Substitutions in a nanobody against a lipocalin-like protein

The target was a lipocalin-like protein from Nocardiaceae.

Target sequence: MSEPSSIIGTWFHSYEEDTDTARVYRPRGFPFPRSRGRPGFEFRQDGTYVEYDGGPDDRGRARVGQWQDLGDGRVRTVLPEADPTPHVRTVLSVDDEVLTLDGP

Starting nanobody sequence: QLQLQESGPGLVKPSETLSLTCTVSGGSVSTLVYSWGWIRQPPGKGLEWIGHILGTLRPKYNPSLENRVTISVDTSKNQFSLKLSSVTAADTAVYYCARLDGRLKYFDHRGQGTLVTVSS

A model of the two together, with the target as the first chain:
Amino acid sequence: MSEPSSIIGTWFHSYEEDTDTARVYRPRGFPFPRSRGRPGFEFRQDGTYVEYDGGPDDRGRARVGQWQDLGDGRVRTVLPEADPTPHVRTVLSVDDEVLTLDGP
Amino acid sequence: QLQLQESGPGLVKPSETLSLTCTVSGGSVSTLVYSWGWIRQPPGKGLEWIGHILGTLRPKYNPSLENRVTISVDTSKNQFSLKLSSVTAADTAVYYCARLDGRLKYFDHRGQGTLVTVSS
């Protein structure tokens, strides 16, 4: 049986795997190359969104906001403390090893 | 309260396509939080996973069936569907639709099931 999929969880930017059209994210514990910090985010089931800026220590800065499932493969996020403007992102694919979002 | 209800013909002729619909209430089929899936139990056998889908993304299928199976979502009716082509008597089973919790990797809700018999 194939593993079920969900966007819920914590994802770190694997910018080494980015393409022209997609940004690639890997779950906690993925063997990333060395970096001083690695930005990421978390989608929680209760609608909480957390963004990790990849600061210089193990506990990088976290900013808390909300996310909303738009019902068509897109999500809306907002970080009210940092920028009240919502951002919309398109989920291209997700499984237990990788999350891919639309991007530059 | 989440409820899932299977619907569709109980009798399908060999070589034709088995088609079932699951109507969901108390939740959204288009969510990116839970996957929606189909499982079946042939007479005298254990449960067999058929496939599942997360929102409107690409479905995932049991490799033994993937050349004959299609799972799709109708967001306007809050339904997801199963089509299984080229059926034989071996496809006779009780079919269940279900919600999967991706974090726990288990079905946490399922319908009561519907018997589909493949027979002339």

All structures and outcomes described here came from computed predictions, not from measurements of binding.

The first candidate combined L100M, K105P and Y106H in the nanobody's CDR3. L100 had rested against target P4, K105 had lain against target E3 and P4 with a salt bridge to E3, and Y106 had made no consistent contact. Together the substitutions were predicted to improve binding, and the candidate became the current lead. M100 kept the contact with P4, while neither P105 nor H106 engaged the target consistently. Binder L104 now reached P4, although binder W49 lost its contact with target M1 and binder K60 its hydrogen bond to target S5. The salt bridge was evidently dispensable in this setting. The loop may have settled into a better shape, but no single substitution could be credited.

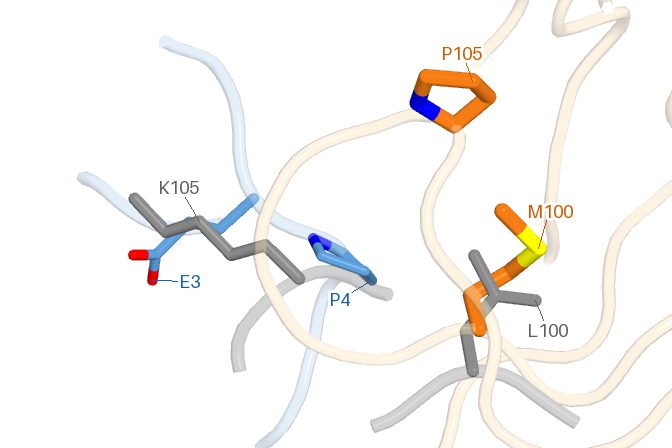
L100M and K105P beside target E3 and P4, with old side chains in gray, new ones in orange and target residues in blue. Throughout, dashed lines are the polar contacts of just the one model drawn; the text follows the consensus of the predictions, so the two can differ.

Next, D101L replaced a CDR3 aspartate that only grazed target P4. It was predicted to impair binding and was not kept. The leucine brushed target E3 and S5, while binder L104 lost its packing against P4 and binder S30 its packing against target G71. The new side chain seemed to offer little of its own while unsettling contacts elsewhere.

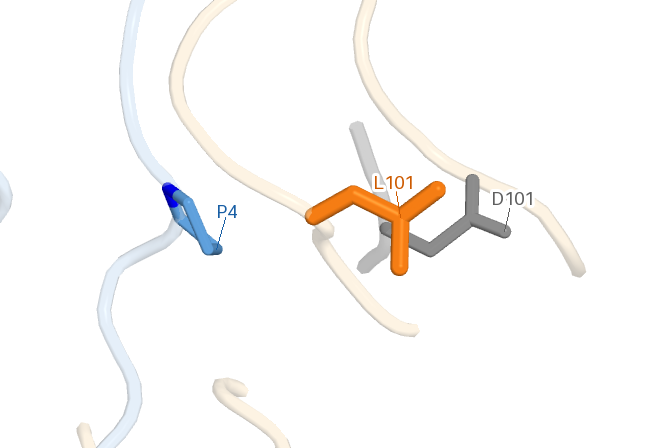
D101L beside target P4.

Another candidate introduced tyrosines through L32Y, V33Y and R103Y. In CDR1, L32 had nestled among target I7, D69, G73 and V91, its backbone hydrogen-bonded to D69 and to the backbone of I7. V33 had made a backbone hydrogen bond to target S6 and sat against I8, Q45 and W67, whereas R103 in CDR3 had only skimmed target M1 and S2. The combination was predicted to impair binding severely, and the current lead stood. The variant could not be placed reliably on the target. Aromatic rings may have been too bulky for the sites filled by leucine and valine, though the three effects could not be separated.

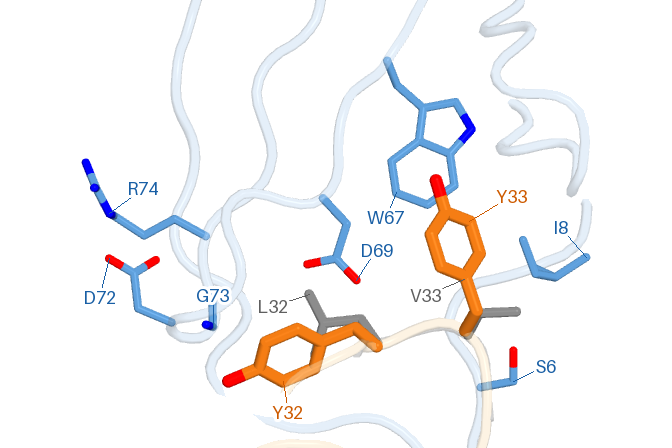
L32Y and V33Y, superimposed on the current lead's pose, with target S6, I8, W67, D69, G73 and R74.

S35P changed a CDR1 serine that had formed a hydrogen bond to the backbone of target S5. The prediction was that it would impair binding, so the serine stayed. Proline leaned on target P4 instead, and the backbone of binder L32 gained a hydrogen bond to target S6. These gains apparently did not repay the loss of the serine's bond, for which proline has no donor.

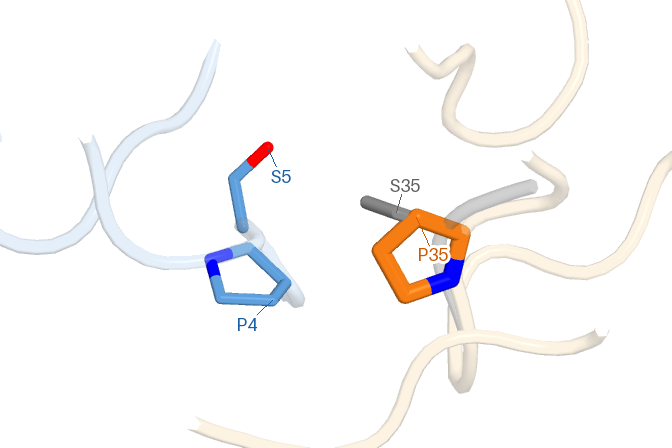
S35P beside target P4 and S5.

D101F returned to the CDR3 aspartate at the edge of target P4. This substitution was predicted to improve binding, and it joined L100M, K105P and Y106H in the current lead. The phenylalanine itself still only grazed P4, but binder L104 gained packing against target E3. Since leucine had done worse here, simply exchanging a charge for a hydrophobic group could not account for the gain. The ring may have acted indirectly on the loop, which would fit L104 losing a contact with leucine at 101 and gaining one with phenylalanine.

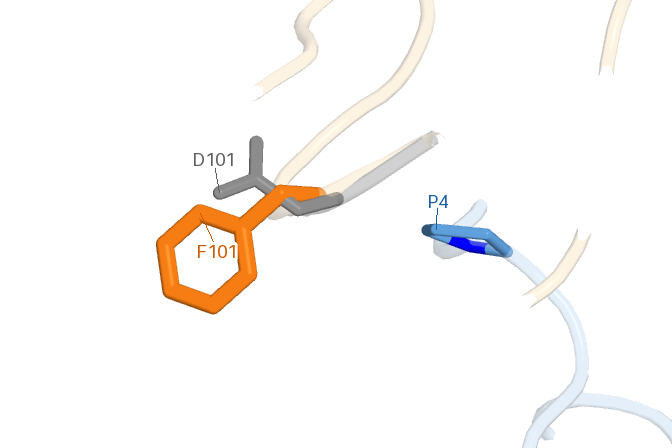
D101F beside target P4.

L32E put a glutamate in place of the CDR1 leucine seated among target I7, D69, G73 and V91. It was predicted to impair binding greatly and was discarded. No dependable model of the complex emerged. A carboxylate would probably be costly to bury against isoleucine and valine, and target D69 could have repelled it as well.

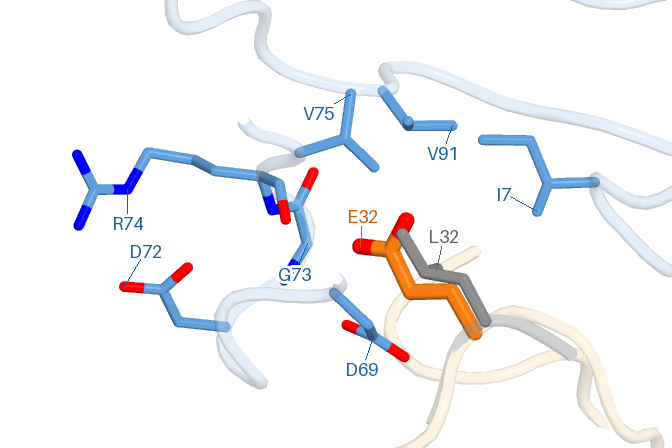
L32E, overlaid on the current lead's pose, with target residues including I7, D69, G73 and V91.

One position earlier, T31I replaced a threonine that had been hydrogen-bonded to target D69. Binding was predicted to be strongly impaired, leaving the current lead in place. Isoleucine lay against D69 without the hydrogen bond, and binder L32 no longer packed against that aspartate. The likely cost was giving a carboxylate a nonpolar neighbour in place of a hydroxyl partner, while also disturbing the adjacent leucine.

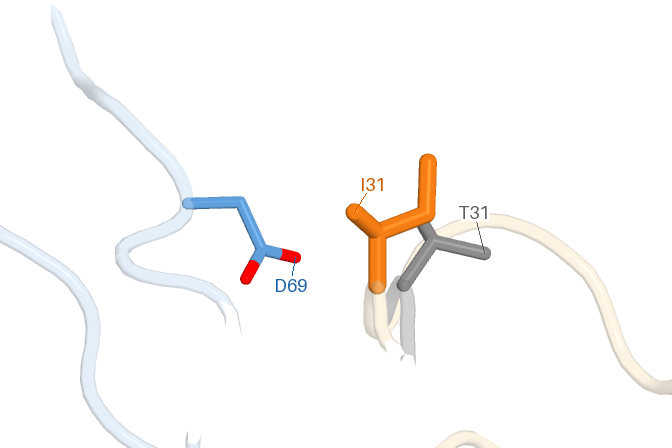
T31I beside target D69.

S35I revisited the serine that bonded to the backbone of target S5. It was predicted to impair binding by a wide margin and was dropped. Isoleucine pressed against target P4 and S5, but binder H52 lost its hydrogen bond to the S5 backbone, binder L54 its packing against S5, and binder M100 its packing against P4. Like proline, isoleucine lacked the hydroxyl, and its branched bulk probably also pushed the target's N-terminal segment away from these other partners.

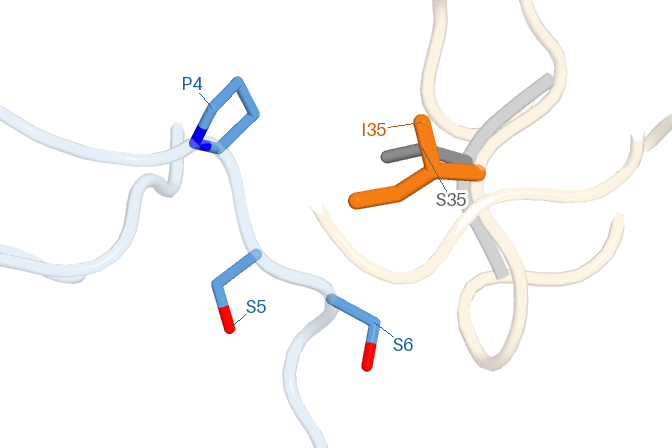
S35I with target P4, S5 and S6.

The next candidate carried L32R, Y34R and H52A. L32 had occupied its site between target I7 and V91, Y34 in CDR1 had hydrogen-bonded to target Q45, and H52 in CDR2 had rested on target P4 while bonding to S5, including its backbone. This set was predicted to impair binding severely and was not carried forward. Its position on the target was too uncertain for contacts to be read. A charge in the leucine's site and the removal of the histidine's bonding groups were both plausible causes, as was the loss of the tyrosine.

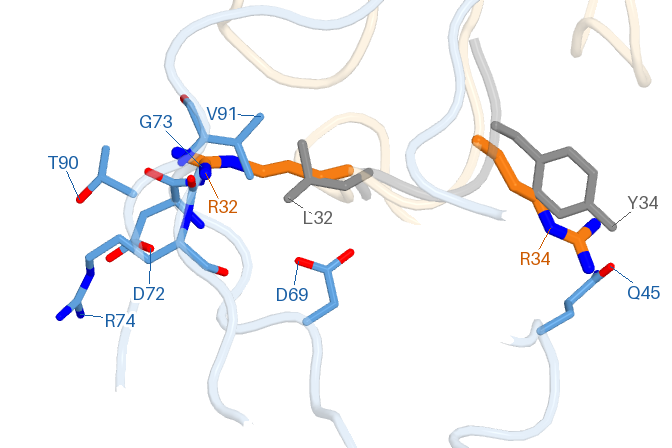
L32R and Y34R, superimposed on the current lead's pose, with target residues including Q45, D69, G73 and V91.

G102V added a side chain to a CDR3 glycine that had made only glancing contact with target E3 and P4. The substitution was predicted to impair binding sharply, and glycine was retained. Valine scarcely reached P4. Binder F101 gained contact with target I8, but binder V33 lost its packing against target Q45, and the hydrogen bonds from binder H52 and L104 to the backbone of target S5 and S2, respectively, disappeared. Glycine may have allowed a loop conformation that a beta-branched residue could not easily adopt.

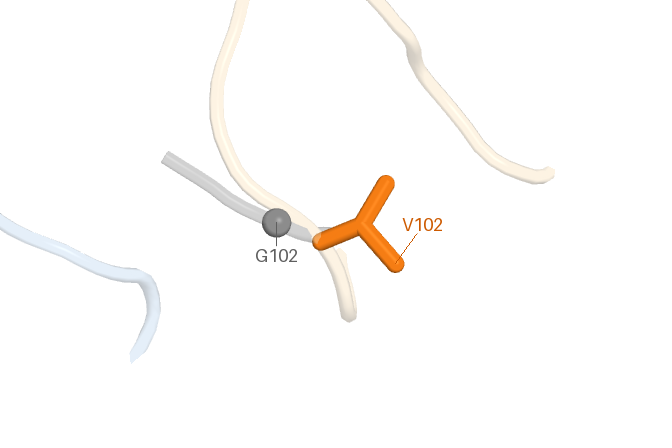
G102V, with no target residue close enough to be drawn.

T31A, L54Y and L57Y were then tried together. T31 had supplied the hydrogen bond to target D69, while in CDR2, L54 had lain against target S5 and S6, and L57 against target V91 and S93. The predicted effect was to impair binding greatly, so the current lead was unchanged. The modelling gave no trustworthy bound arrangement. Alanine removed the hydroxyl at 31, as isoleucine had, and the tyrosines may have crowded the CDR2 contacts, but the share of each remained unknown.

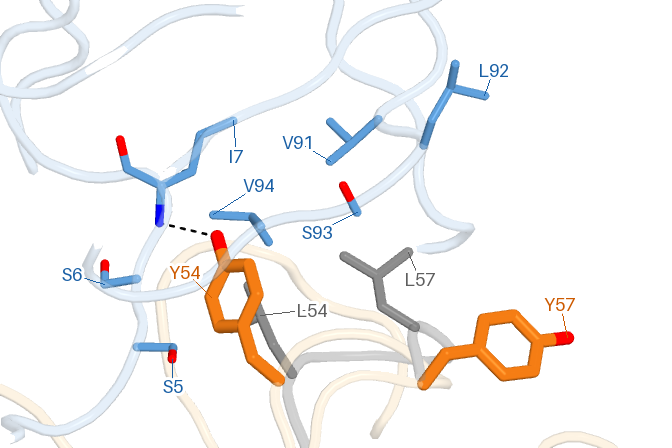
L54Y and L57Y with target S5, S6, I7 and V91 through V94.

H52K exchanged the CDR2 histidine that sat on target P4 and hydrogen-bonded to S5. It was predicted to impair binding severely and was set aside. Lysine formed a salt bridge with target E3, binder S35 gained packing and a backbone hydrogen bond with S5, and binder R103 met target S2. However, the histidine's contacts were gone, binder M100 left P4, and binder K60 lost its packing and salt bridge with target D95. A flexible charged chain seemed a poor replacement for a compact ring that could both pack and hydrogen-bond.

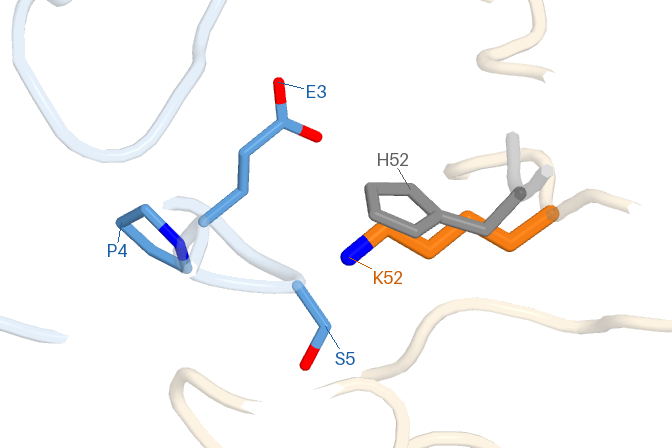
H52K with target E3, P4 and S5.

Another combination brought together S35P, T56S and L104N. S35 had bonded to the target S5 backbone, and T56 in CDR2 had no persistent contact. L104 had lain along target S2, E3 and P4, with a backbone-to-backbone hydrogen bond to S2. These substitutions were predicted to impair binding heavily, and none was kept. P35 rested against P4 and S5, S56 still had no lasting contact, and N104 only brushed S2 and P4. Binder H52 lost its bond to the S5 backbone, and binder L54 its packing against S5. Proline had already been unfavorable alone in an earlier lead, and losing the leucine's nonpolar surface probably added to the cost.

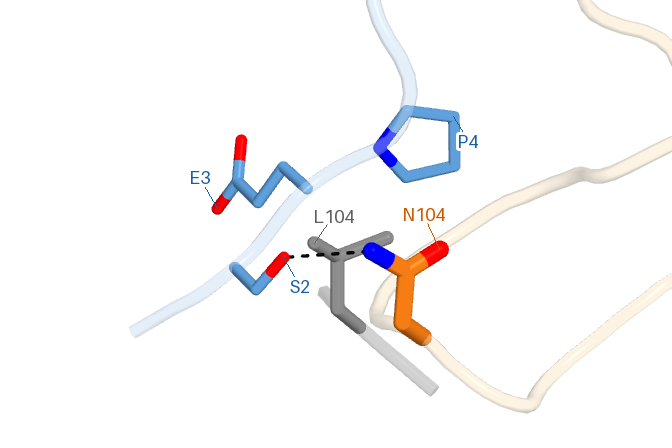
L104N with target S2, E3 and P4.

Y34K replaced the CDR1 tyrosine that was hydrogen-bonded to target Q45. Lysine was predicted to impair binding strongly, so the tyrosine remained. The new side chain made only marginal contact with target S5 and Q45. Binder H52 lost its bond to the S5 backbone, and binder L104 lost both its backbone bond to target S2 and its packing against E3. The rigid ring may have both presented a hydroxyl to Q45 and supported the surrounding loops.

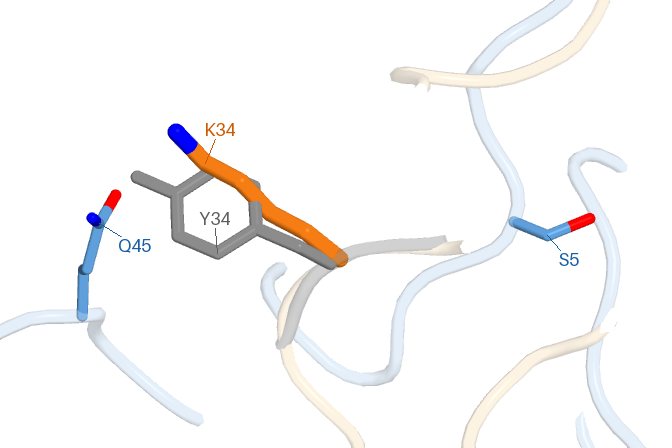
Y34K beside target S5 and Q45.

G102H placed histidine at the CDR3 glycine on the fringe of target E3 and P4. It was predicted to impair binding, though less than valine had, and was not adopted. Histidine lightly touched target E3, P4, S6 and I8, while binder W49 gained contact with target S2, and binder F101 with S6 and I8. As with valine, binder H52 and L104 lost their hydrogen bonds to the target backbone, and here binder K60 also lost its packing against target D95. The shared losses suggested that a side chain at 102 shifted the target's N-terminal segment out of its favored alignment.

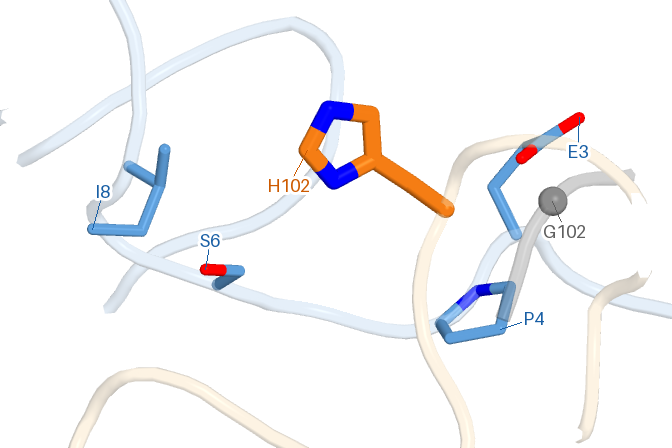
G102H with target E3, P4, S6 and I8.

L32D put an aspartate where the CDR1 leucine had packed among target I7, D69, G73 and V91. It was predicted to impair binding severely, and the current lead was retained. As with glutamate, no reliable placement was found. The short acidic side chain presumably gave up the nonpolar packing while bringing a like charge close to D69.

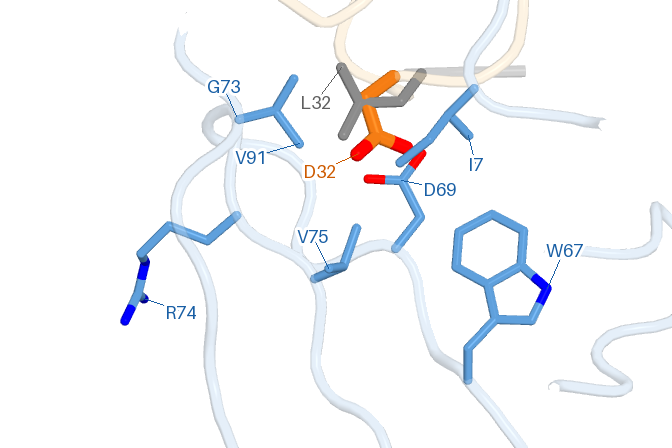
L32D, overlaid on the current lead's pose, with target residues including I7, W67, D69, G73 and V91.

The best design overall carried L100M, D101F, K105P and Y106H, all in CDR3. It was predicted to bind far better than the starting nanobody, and its interface was modelled with confidence.

Final nanobody sequence: QLQLQESGPGLVKPSETLSLTCTVSGGSVSTLVYSWGWIRQPPGKGLEWIGHILGTLRPKYNPSLENRVTISVDTSKNQFSLKLSSVTAADTAVYYCARMFGRLPHFDHRGQGTLVTVSS

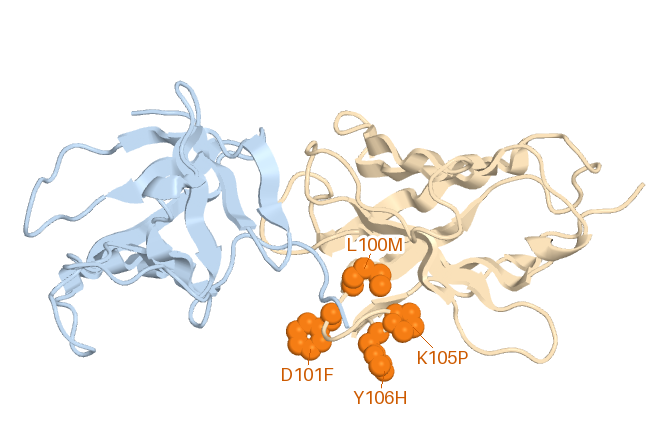
The whole final complex, with the target in pale blue, the binder in pale orange and the side chains that differ from the start as orange spheres.

The predictions favored a binder that held the target's N-terminal segment, from S2 to I8, while seating CDR1 against the neighbouring surface around Q45, W67, D69 and V91. In the binder's CDR1, that meant aliphatic side chains at L32 and V33, flanked by hydroxyl-bearing residues: T31 for target D69, Y34 for target Q45 and a small S35 for the target S5 backbone. In CDR2, the H52 ring served target P4 and S5, L54 and L57 provided packing, and K60 paired with target D95. The preferences at binder V33, L54 and L57 were less certain, because they were changed only in combinations, and K60 was never varied.

CDR3 was where the predicted gains arose. The favored loop had M100 against target P4, an aromatic F101, a glycine at 102, and L104 lying along target S2 to P4, with P105 and H106 making no regular contact. The predictions argued against charge at binder position 32, nonpolar replacements at 31 or 35, lysine at 34 or 52, and bulk at 102. Extra packing or a new salt bridge generally did not compensate when the existing hydrogen bonds to the target's backbone were lost.